Engineer: The target is threonylcarbamoyl-AMP synthase from Thiomicrospira.

Target sequence: MLPNLFAYPTEAVYGLGCDPLDESAVLAILKLKQRPVEKGLILVAADMTALAKFADVFNPQWSDRLLQAWSDTQRAVTWVVPKTQVCPVWISGQHNSVAVRVSHHPLVKQLAQTMPDGVMVSTSANPASLEPARSAAEVKHYFGEQLYCVAGELGGLAQPSEIWDAMSLSRLR

Starting antibody Fv, numbered sequentially along each chain: VH: EVQLQQSGPELVQPGASVKISCKTSGYPFTELIIHWVKQSHGKSLEWIGGISGLSGSASYKQSFKDKATLTVDKSSSTAYMELNSLTSEDSAVYYCATNNLKYWGQGTLVTVSA VL: DILLTQSPAILSVSPGERVSFSCRASQSIRKDLHWFQQRINGSPRLLIEYASRLVSGIPSRFSGSGSGTDFTLTINSVESEDIADYYCQQDFDDKPTFGSGTKLEIK

Predicted complex (target, then binder):
Amino acid sequence: MLPNLFAYPTEAVYGLGCDPLDESAVLAILKLKQRPVEKGLILVAADMTALAKFADVFNPQWSDRLLQAWSDTQRAVTWVVPKTQVCPVWISGQHNSVAVRVSHHPLVKQLAQTMPDGVMVSTSANPASLEPARSAAEVKHYFGEQLYCVAGELGGLAQPSEIWDAMSLSRLR
Amino acid sequence: EVQLQQSGPELVQPGASVKISCKTSGYPFTELIIHWVKQSHGKSLEWIGGISGLSGSASYKQSFKDKATLTVDKSSSTAYMELNSLTSEDSAVYYCATNNLKYWGQGTLVTVSA
Amino acid sequence: DILLTQSPAILSVSPGERVSFSCRASQSIRKDLHWFQQRINGSPRLLIEYASRLVSGIPSRFSGSGSGTDFTLTINSVESEDIADYYCQQDFDDKPTFGSGTKLEIK
Repeated sequence: MLPNLFAYPTEAVYGLGCDPLDESAVLAILKLKQRPVEKGLILVAADMTALAKFADVFNPQWSDRLLQAWSDTQRAVTWVVPKTQVCPVWISGQHNSVAVRVSHHPLVKQLAQTMPDGVMVSTSANPASLEPARSAAEVKHYFGEQLYCVAGELGGLAQPSEIWDAMSLSRLR
Repeated sequence: EVQLQQSGPELVQPGASVKISCKTSGYPFTELIIHWVKQSHGKSLEWIGGISGLSGSASYKQSFKDKATLTVDKSSSTAYMELNSLTSEDSAVYYCATNNLKYWGQGTLVTVSA
Repeated sequence: DILLTQSPAILSVSPGERVSFSCRASQSIRKDLHWFQQRINGSPRLLIEYASRLVSGIPSRFSGSGSGTDFTLTINSVESEDIADYYCQQDFDDKPTFGSGTKLEIK
């Protein structure tokens, strides 16, 4: 049985995850990271349709670009997209938008699909300003033995996802 | 309310090392990231690195990786920064600050003189 | 690294005047821009977080605006206690960088 919050390997680094609608789990992740809620978090899913509950991903102004970027299995791309009313403030932070990503990493897809809405919180597994963990041992060093770390392998990318703004087409990271 | 008290001023010779302390109170130390910032001439603020009060893991700006060493002592709620191989370029005020740089120590003046 | 360019280097004003400080980022940092005040012999003091949110205890004459790459700190009626250096700082990438500062002087 998967706990309410956990660490897991992604394409490049370890992440922390939970159900985005579980406020207490999200706030616990923010506390572990020493991350202000204002900065917002990333949502990850196995497909674009699941993200539509939280983000306006099917808007004709950008939907084709999102789909094209997420079809490339050699890139991890996060898009900042206007949020829906369902997207909670503890996910979007101070923004009227939310960072969202479709993942092709098999474990990330599987974990997201176990969530009630098919969408999972994703943020790097490190306290703020420290380097992201790249192994389960590093996760345990940062956060202690009690944090559940899902078994698996990183996906072989060297760097965390690119981040782009869907409205302006500006690269943010 | 988090308070940070730094050790006093240091006058040191080139080539020496100095260790600056930053004692915290008013908040659990293991829930803090302690950041260190260099200020030359009172106009340049430069982030050096940060350290977890829980794990003792540190991250550094690349230019400081061979200059600074960050450590913590959880039992005394104190963070430390050691600066090695000092030169005149290292003369500055050094600050510690909490996560989000919201709460700052009073600063520690380090003067490296020939 | 994300560069923050502050202008001008020095602002000279009379008491009661409105002043604005400019900060420009080398890339979009959305709203992850914060403003600090540092009085002579003092530590930096956080005034504005996330571009426009006034920190508790800071006088309401201070305000901030902007997003993306261009940000402004405004004091709508300068008081003598506002003589200080002002810095912008970003943590969009969780590696803080600061602008070079703007000195506020009284004529």

Analyst: Every structure and binding outcome here is a computed prediction, not a measurement.

Engineer: Could L:Y50I weaken the interaction with the target?

Analyst: Yes, it is predicted to weaken it greatly. In CDR-L2, L:Y50 rests against target P36, E38, K39 and Q94. With isoleucine, no reliable bound arrangement emerges. A broad aromatic ring may cover this patch in a way a shorter, branched side chain cannot.

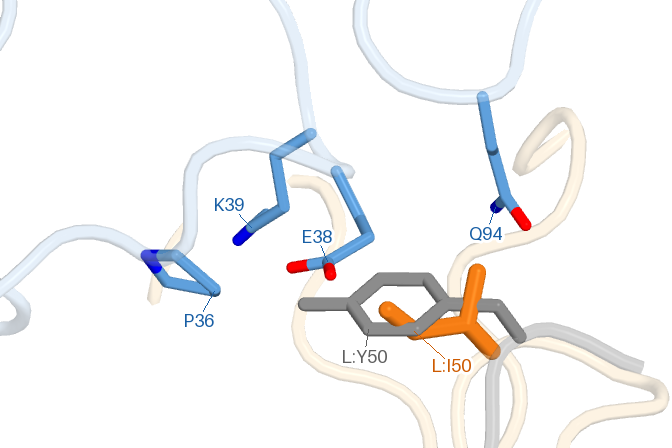
L:Y50I beside target P36, E38, K39 and Q94, with the old side chain gray, the new one orange and target residues blue. These views use one predicted model apiece and draw its polar contacts as dashes; only those that persist from model to model count as bonds in the text.

Engineer: Is L:K95D a favourable change for binding?

Analyst: No, it is predicted to be very unfavourable. L:K95 in CDR-L3 has no persistent contact with the target, yet reversing its charge leaves the binding mode uncertain. The contacts don't explain why.

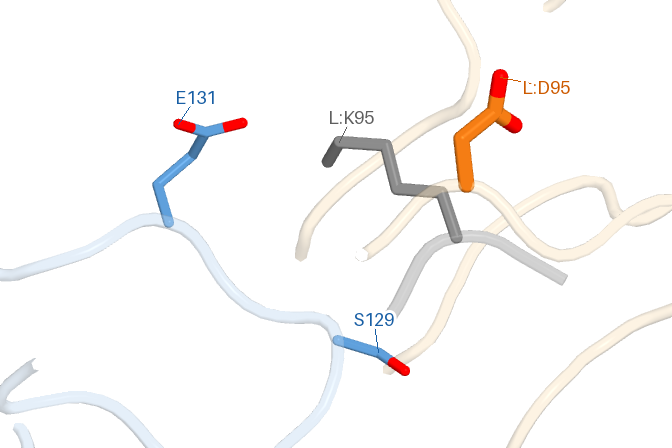
L:K95D with target S129 and E131.

Engineer: Could H:L54Y cost the binder some of its grip?

Analyst: No, the modelled grip tightens, and this variant becomes the parent. The CDR-H2 leucine only grazes target Y142, whereas tyrosine lies against both Y142 and F143, plausibly a good match between aromatic surfaces. Elsewhere, L:D32 gains a salt bridge to target K39, while H:N99 loses its hydrogen bond to target Q34 and L:R30 leaves target V80.

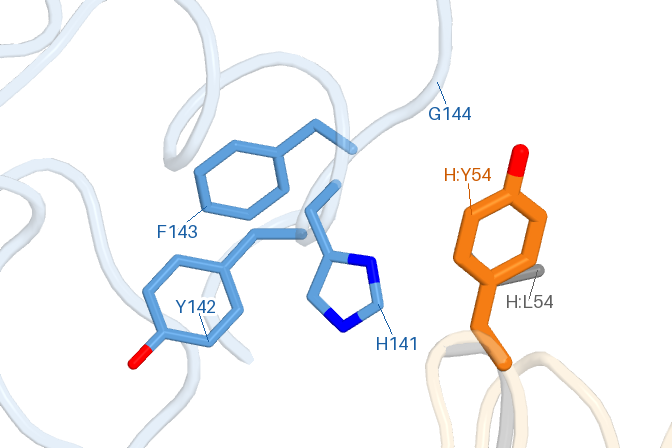
H:L54Y with target H141, Y142, F143 and G144.

Engineer: Does the H:S55Y+L:R30S variant hold the target more tightly?

Analyst: Seemingly not; its predicted grip is far looser. H:S55 sits against target H141, but the tyrosine instead meets target P127 and the backbone of target L32. In CDR-L1, L:R30 hydrogen-bonds to target H95 and S97, while serine hardly reaches H95. The binder shifts, pulling H:Y54 off target Y142 and F143. Either substitution could be responsible.

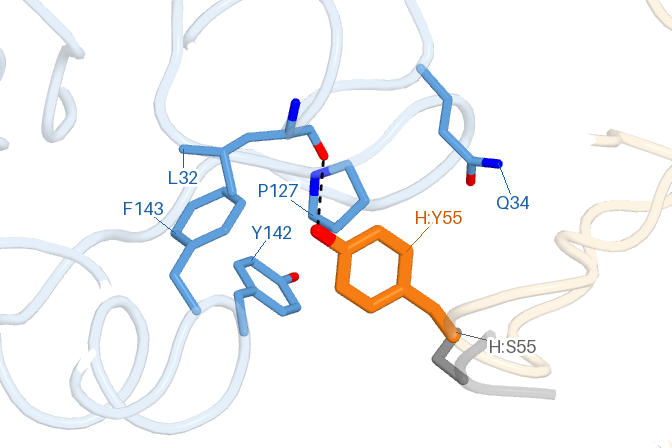
H:S55Y with target L32, Q34, P127, Y142 and F143, the old binder superimposed on the new pose.

Engineer: Does H:S55I+H:A58S give better affinity than the parent has?

Analyst: No, much poorer predicted affinity. In the parent's CDR-H2, H:S55 contacts target H141 and H:A58 brushes target L130. The variant has no dependable docked structure. Isoleucine may crowd the helix carrying H141, but its effect cannot be separated from the serine's.

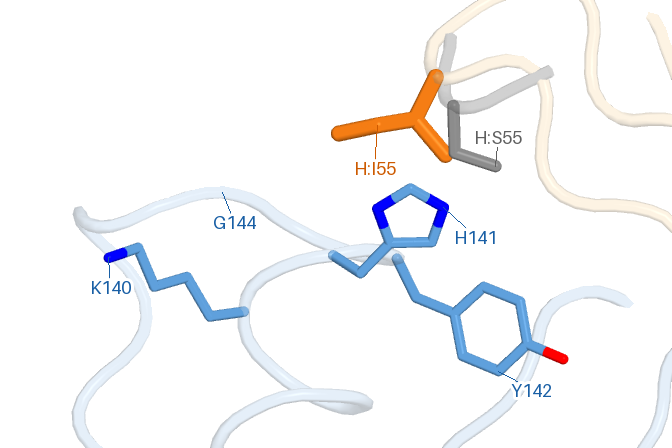
H:S55I with target K140, H141, Y142 and G144.

Engineer: Could H:S57Y weaken the interaction?

Analyst: Yes, it is expected to weaken it sharply. H:S57 in CDR-H2 hydrogen-bonds to target H141 and touches Y142. Tyrosine contacts both but loses the bond, and H:S59 switches its own hydrogen bond from the backbone of target S129 to that of E131. I infer that a short polar side chain fits here better than a large ring.

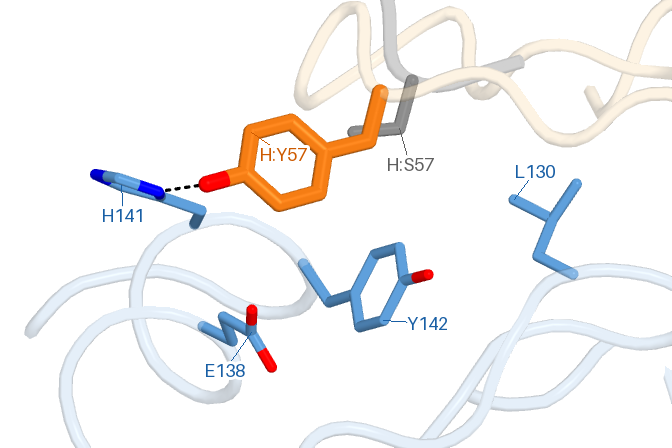
H:S57Y with target L130, E138, H141 and Y142.

Engineer: Would H:Y54I+L:F92V be favourable for binding?

Analyst: No, the prediction is strongly unfavourable. Isoleucine keeps only a glancing contact with target Y142 and none with F143. In CDR-L3, L:F92 leans on target L172, which valine no longer reaches. L:D94 also loses its backbone hydrogen bond to target S129. Both substitutions remove aromatic packing, so neither can be singled out.

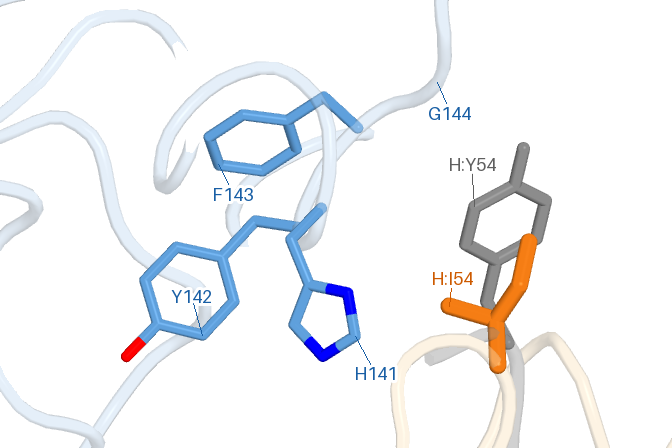
H:Y54I with target H141, Y142, F143 and G144.

Engineer: Could H:E31D+H:S55A loosen the binder's grip?

Analyst: No, the computed grip tightens, and both substitutions pass into the new parent. In CDR-H1, aspartate preserves the glutamate's salt bridge to target K31 and backbone hydrogen bond to target Q34. H:A55 stays against target H141, adds a backbone hydrogen bond to it and also contacts Y142. That suggests a snugger fit at the helix, though neither substitution is tested alone.

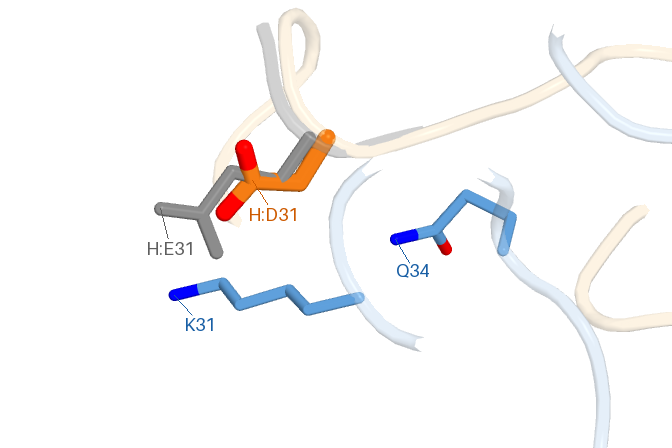
H:E31D with target K31 and Q34.

Engineer: Does the L:R53D variant hold on more tightly?

Analyst: Seemingly not; the modelled hold is much weaker. L:R53 in CDR-L2 lies against target E38 and forms a salt bridge with it. Aspartate loses both interactions and merely skims target Q94. Putting a negative charge near the glutamate probably adds repulsion too.

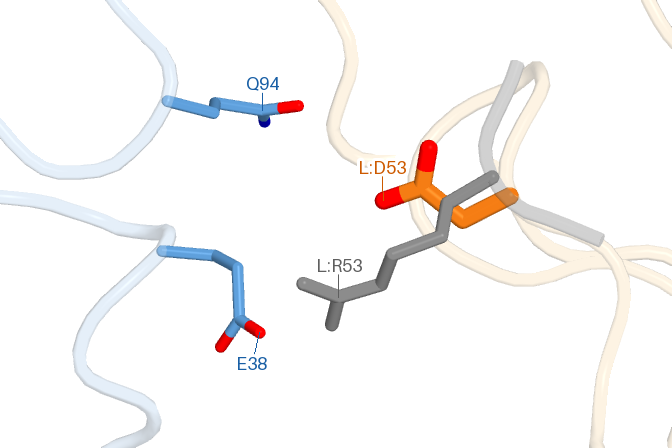
L:R53D with target E38 and Q94.

Engineer: Does H:Y54R+L:R30N improve on the parent's affinity?

Analyst: No, predicted affinity falls a long way. The parent's H:Y54 covers target Y142, F143 and G144, and L:R30 bonds to target H95 and S97. The variant yields no trustworthy complex. Arginine may suit the aromatic patch poorly, and asparagine may be too short to replace L:R30, but their shares are unknown.

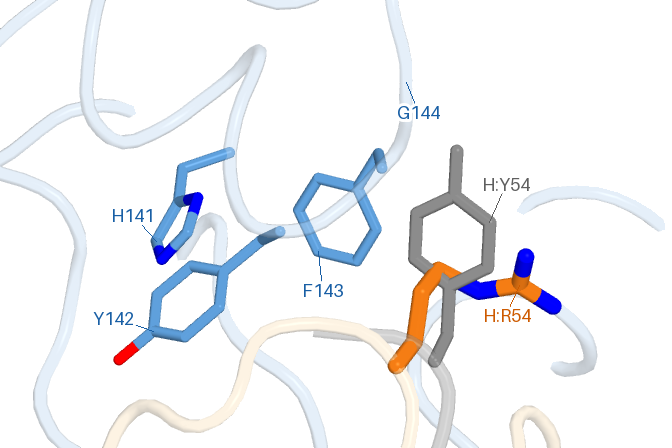
H:Y54R with target H141, Y142, F143 and G144.

Engineer: Could H:S52P+H:S57H weaken the interaction?

Analyst: Yes, it likely weakens it severely. H:S52 lightly touches target P127 and L130, while H:S57 supplies the hydrogen bond to target H141. With both replaced, the binder's placement is unresolved. Proline could distort CDR-H2, or histidine could be too bulky beside the helix.

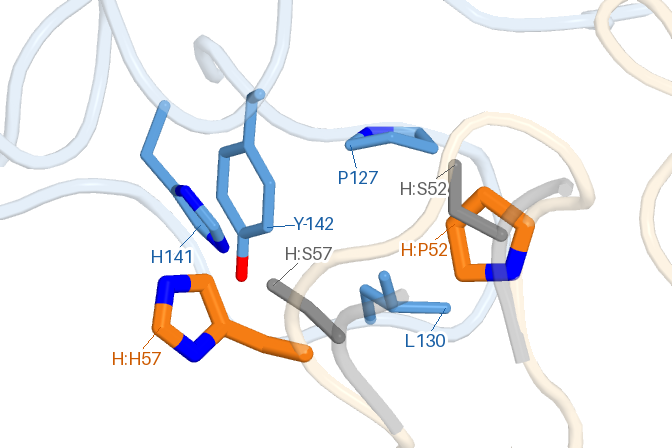
H:S57H and H:S52P with target P127, L130, H141 and Y142, the variant superimposed on the parent's pose.

Engineer: Is L:Y50V favourable for binding?

Analyst: No, it is computed to be highly unfavourable. Valine keeps the contacts with target E38, K39 and Q94 but misses P36. H:N100 also leaves P36, and H:D31 loses its salt bridge to target K31, although new contacts form elsewhere. Together with the isoleucine result, this suggests that small branched side chains cannot replace the ring.

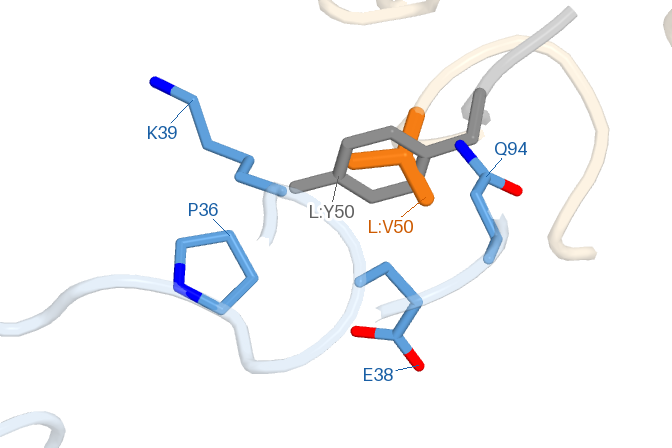
L:Y50V with target P36, E38, K39 and Q94.

Engineer: Could H:S57P+L:R30D cost the binder some grip?

Analyst: Yes, the predicted grip loosens drastically, with no convincing bound structure. Proline lacks the hydroxyl that H:S57 offers target H141. Aspartate lacks both the reach and the hydrogen-bond donors that L:R30 brings to target H95 and S97. Either loss could contribute.

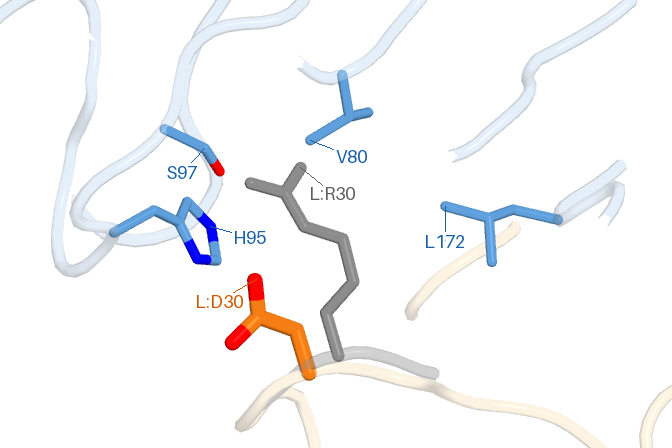
L:R30D with target V80, H95, S97 and L172.

Engineer: Does the H:H35N+L:S28Y variant hold the target more tightly?

Analyst: Seemingly not; it is modelled as far looser. At H:35 in CDR-H1, both histidine and asparagine only graze target S129. In CDR-L1, L:Y28 rests on target L172, which serine scarcely reaches, while H:I33 loses contact with target A128. These modest differences don't account for so large a drop.

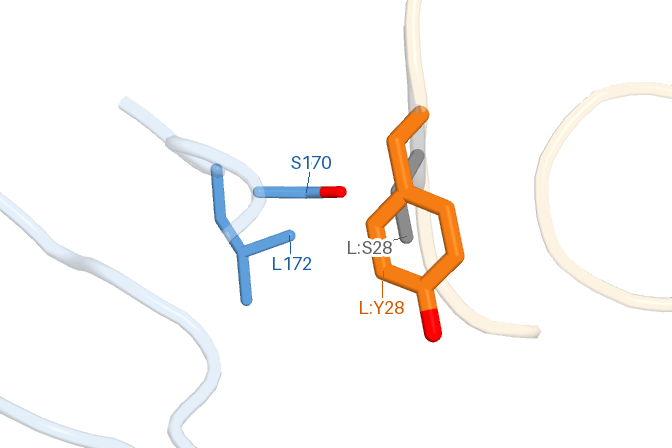
L:S28Y with target S170 and L172.

Engineer: Does H:G50V give better affinity than the parent has?

Analyst: Yes, much better predicted affinity, and it is kept. The CDR-H2 glycine hardly meets target L130, whereas valine packs against S129 and L130, probably filling an empty space with nonpolar surface. L:D94 also settles against S129. The gain comes despite H:I33 leaving target P127 and H:S59 losing its hydrogen bond to the S129 backbone.

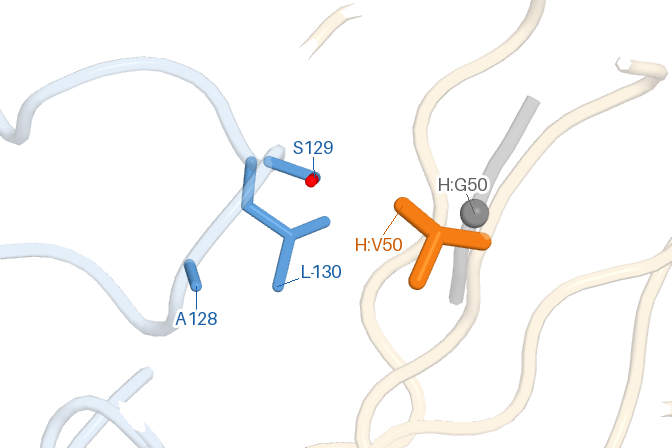
H:G50V with target A128, S129 and L130.

Engineer: Which design comes out best overall?

Analyst: The one carrying H:E31D+H:G50V+H:L54Y+H:S55A. It is predicted to bind far better than the start, with a confidently modelled interface.

Its sequence is: VH: EVQLQQSGPELVQPGASVKISCKTSGYPFTDLIIHWVKQSHGKSLEWIGVISGYAGSASYKQSFKDKATLTVDKSSSTAYMELNSLTSEDSAVYYCATNNLKYWGQGTLVTVSA VL: DILLTQSPAILSVSPGERVSFSCRASQSIRKDLHWFQQRINGSPRLLIEYASRLVSGIPSRFSGSGSGTDFTLTINSVESEDIADYYCQQDFDDKPTFGSGTKLEIK

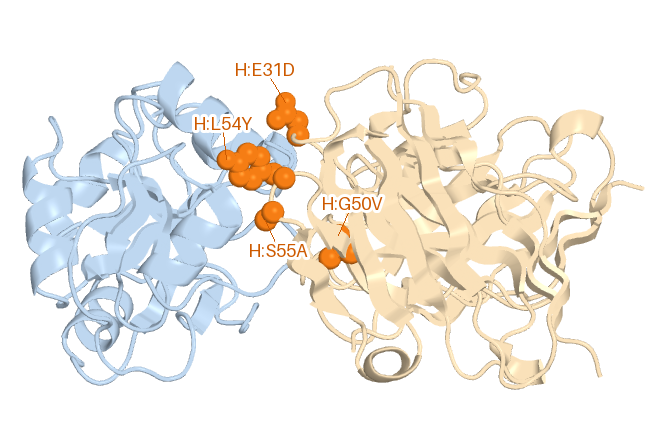
The whole final complex, with the target pale blue, the binder pale orange and side chains that differ from the start as orange spheres.

Engineer: What does this target want from a binder?

Analyst: The predictions favour a compact hydrophobic side chain at H:50 against target S129 and L130, and tyrosine at H:54 over target Y142, F143 and G144. Beside target H141, they favour serine at H:57 for its hydrogen bond and, on paired evidence only, a small residue at H:55.

On the light chain, they favour tyrosine at L:50 over target P36, E38 and Q94, and arginine at L:53 opposite E38. The best model also pairs acidic H:D31 with target K31, and L:D91 and L:D94 with target K39. L:R30, reaching target H95 and S97, and L:F92, on target L172, look worth keeping, though they are only ever changed alongside another residue.

The predictions argue against isoleucine or valine at L:50, bulk at H:57, and aspartate at L:53 or L:95, even though L:95 makes no steady contact with the target.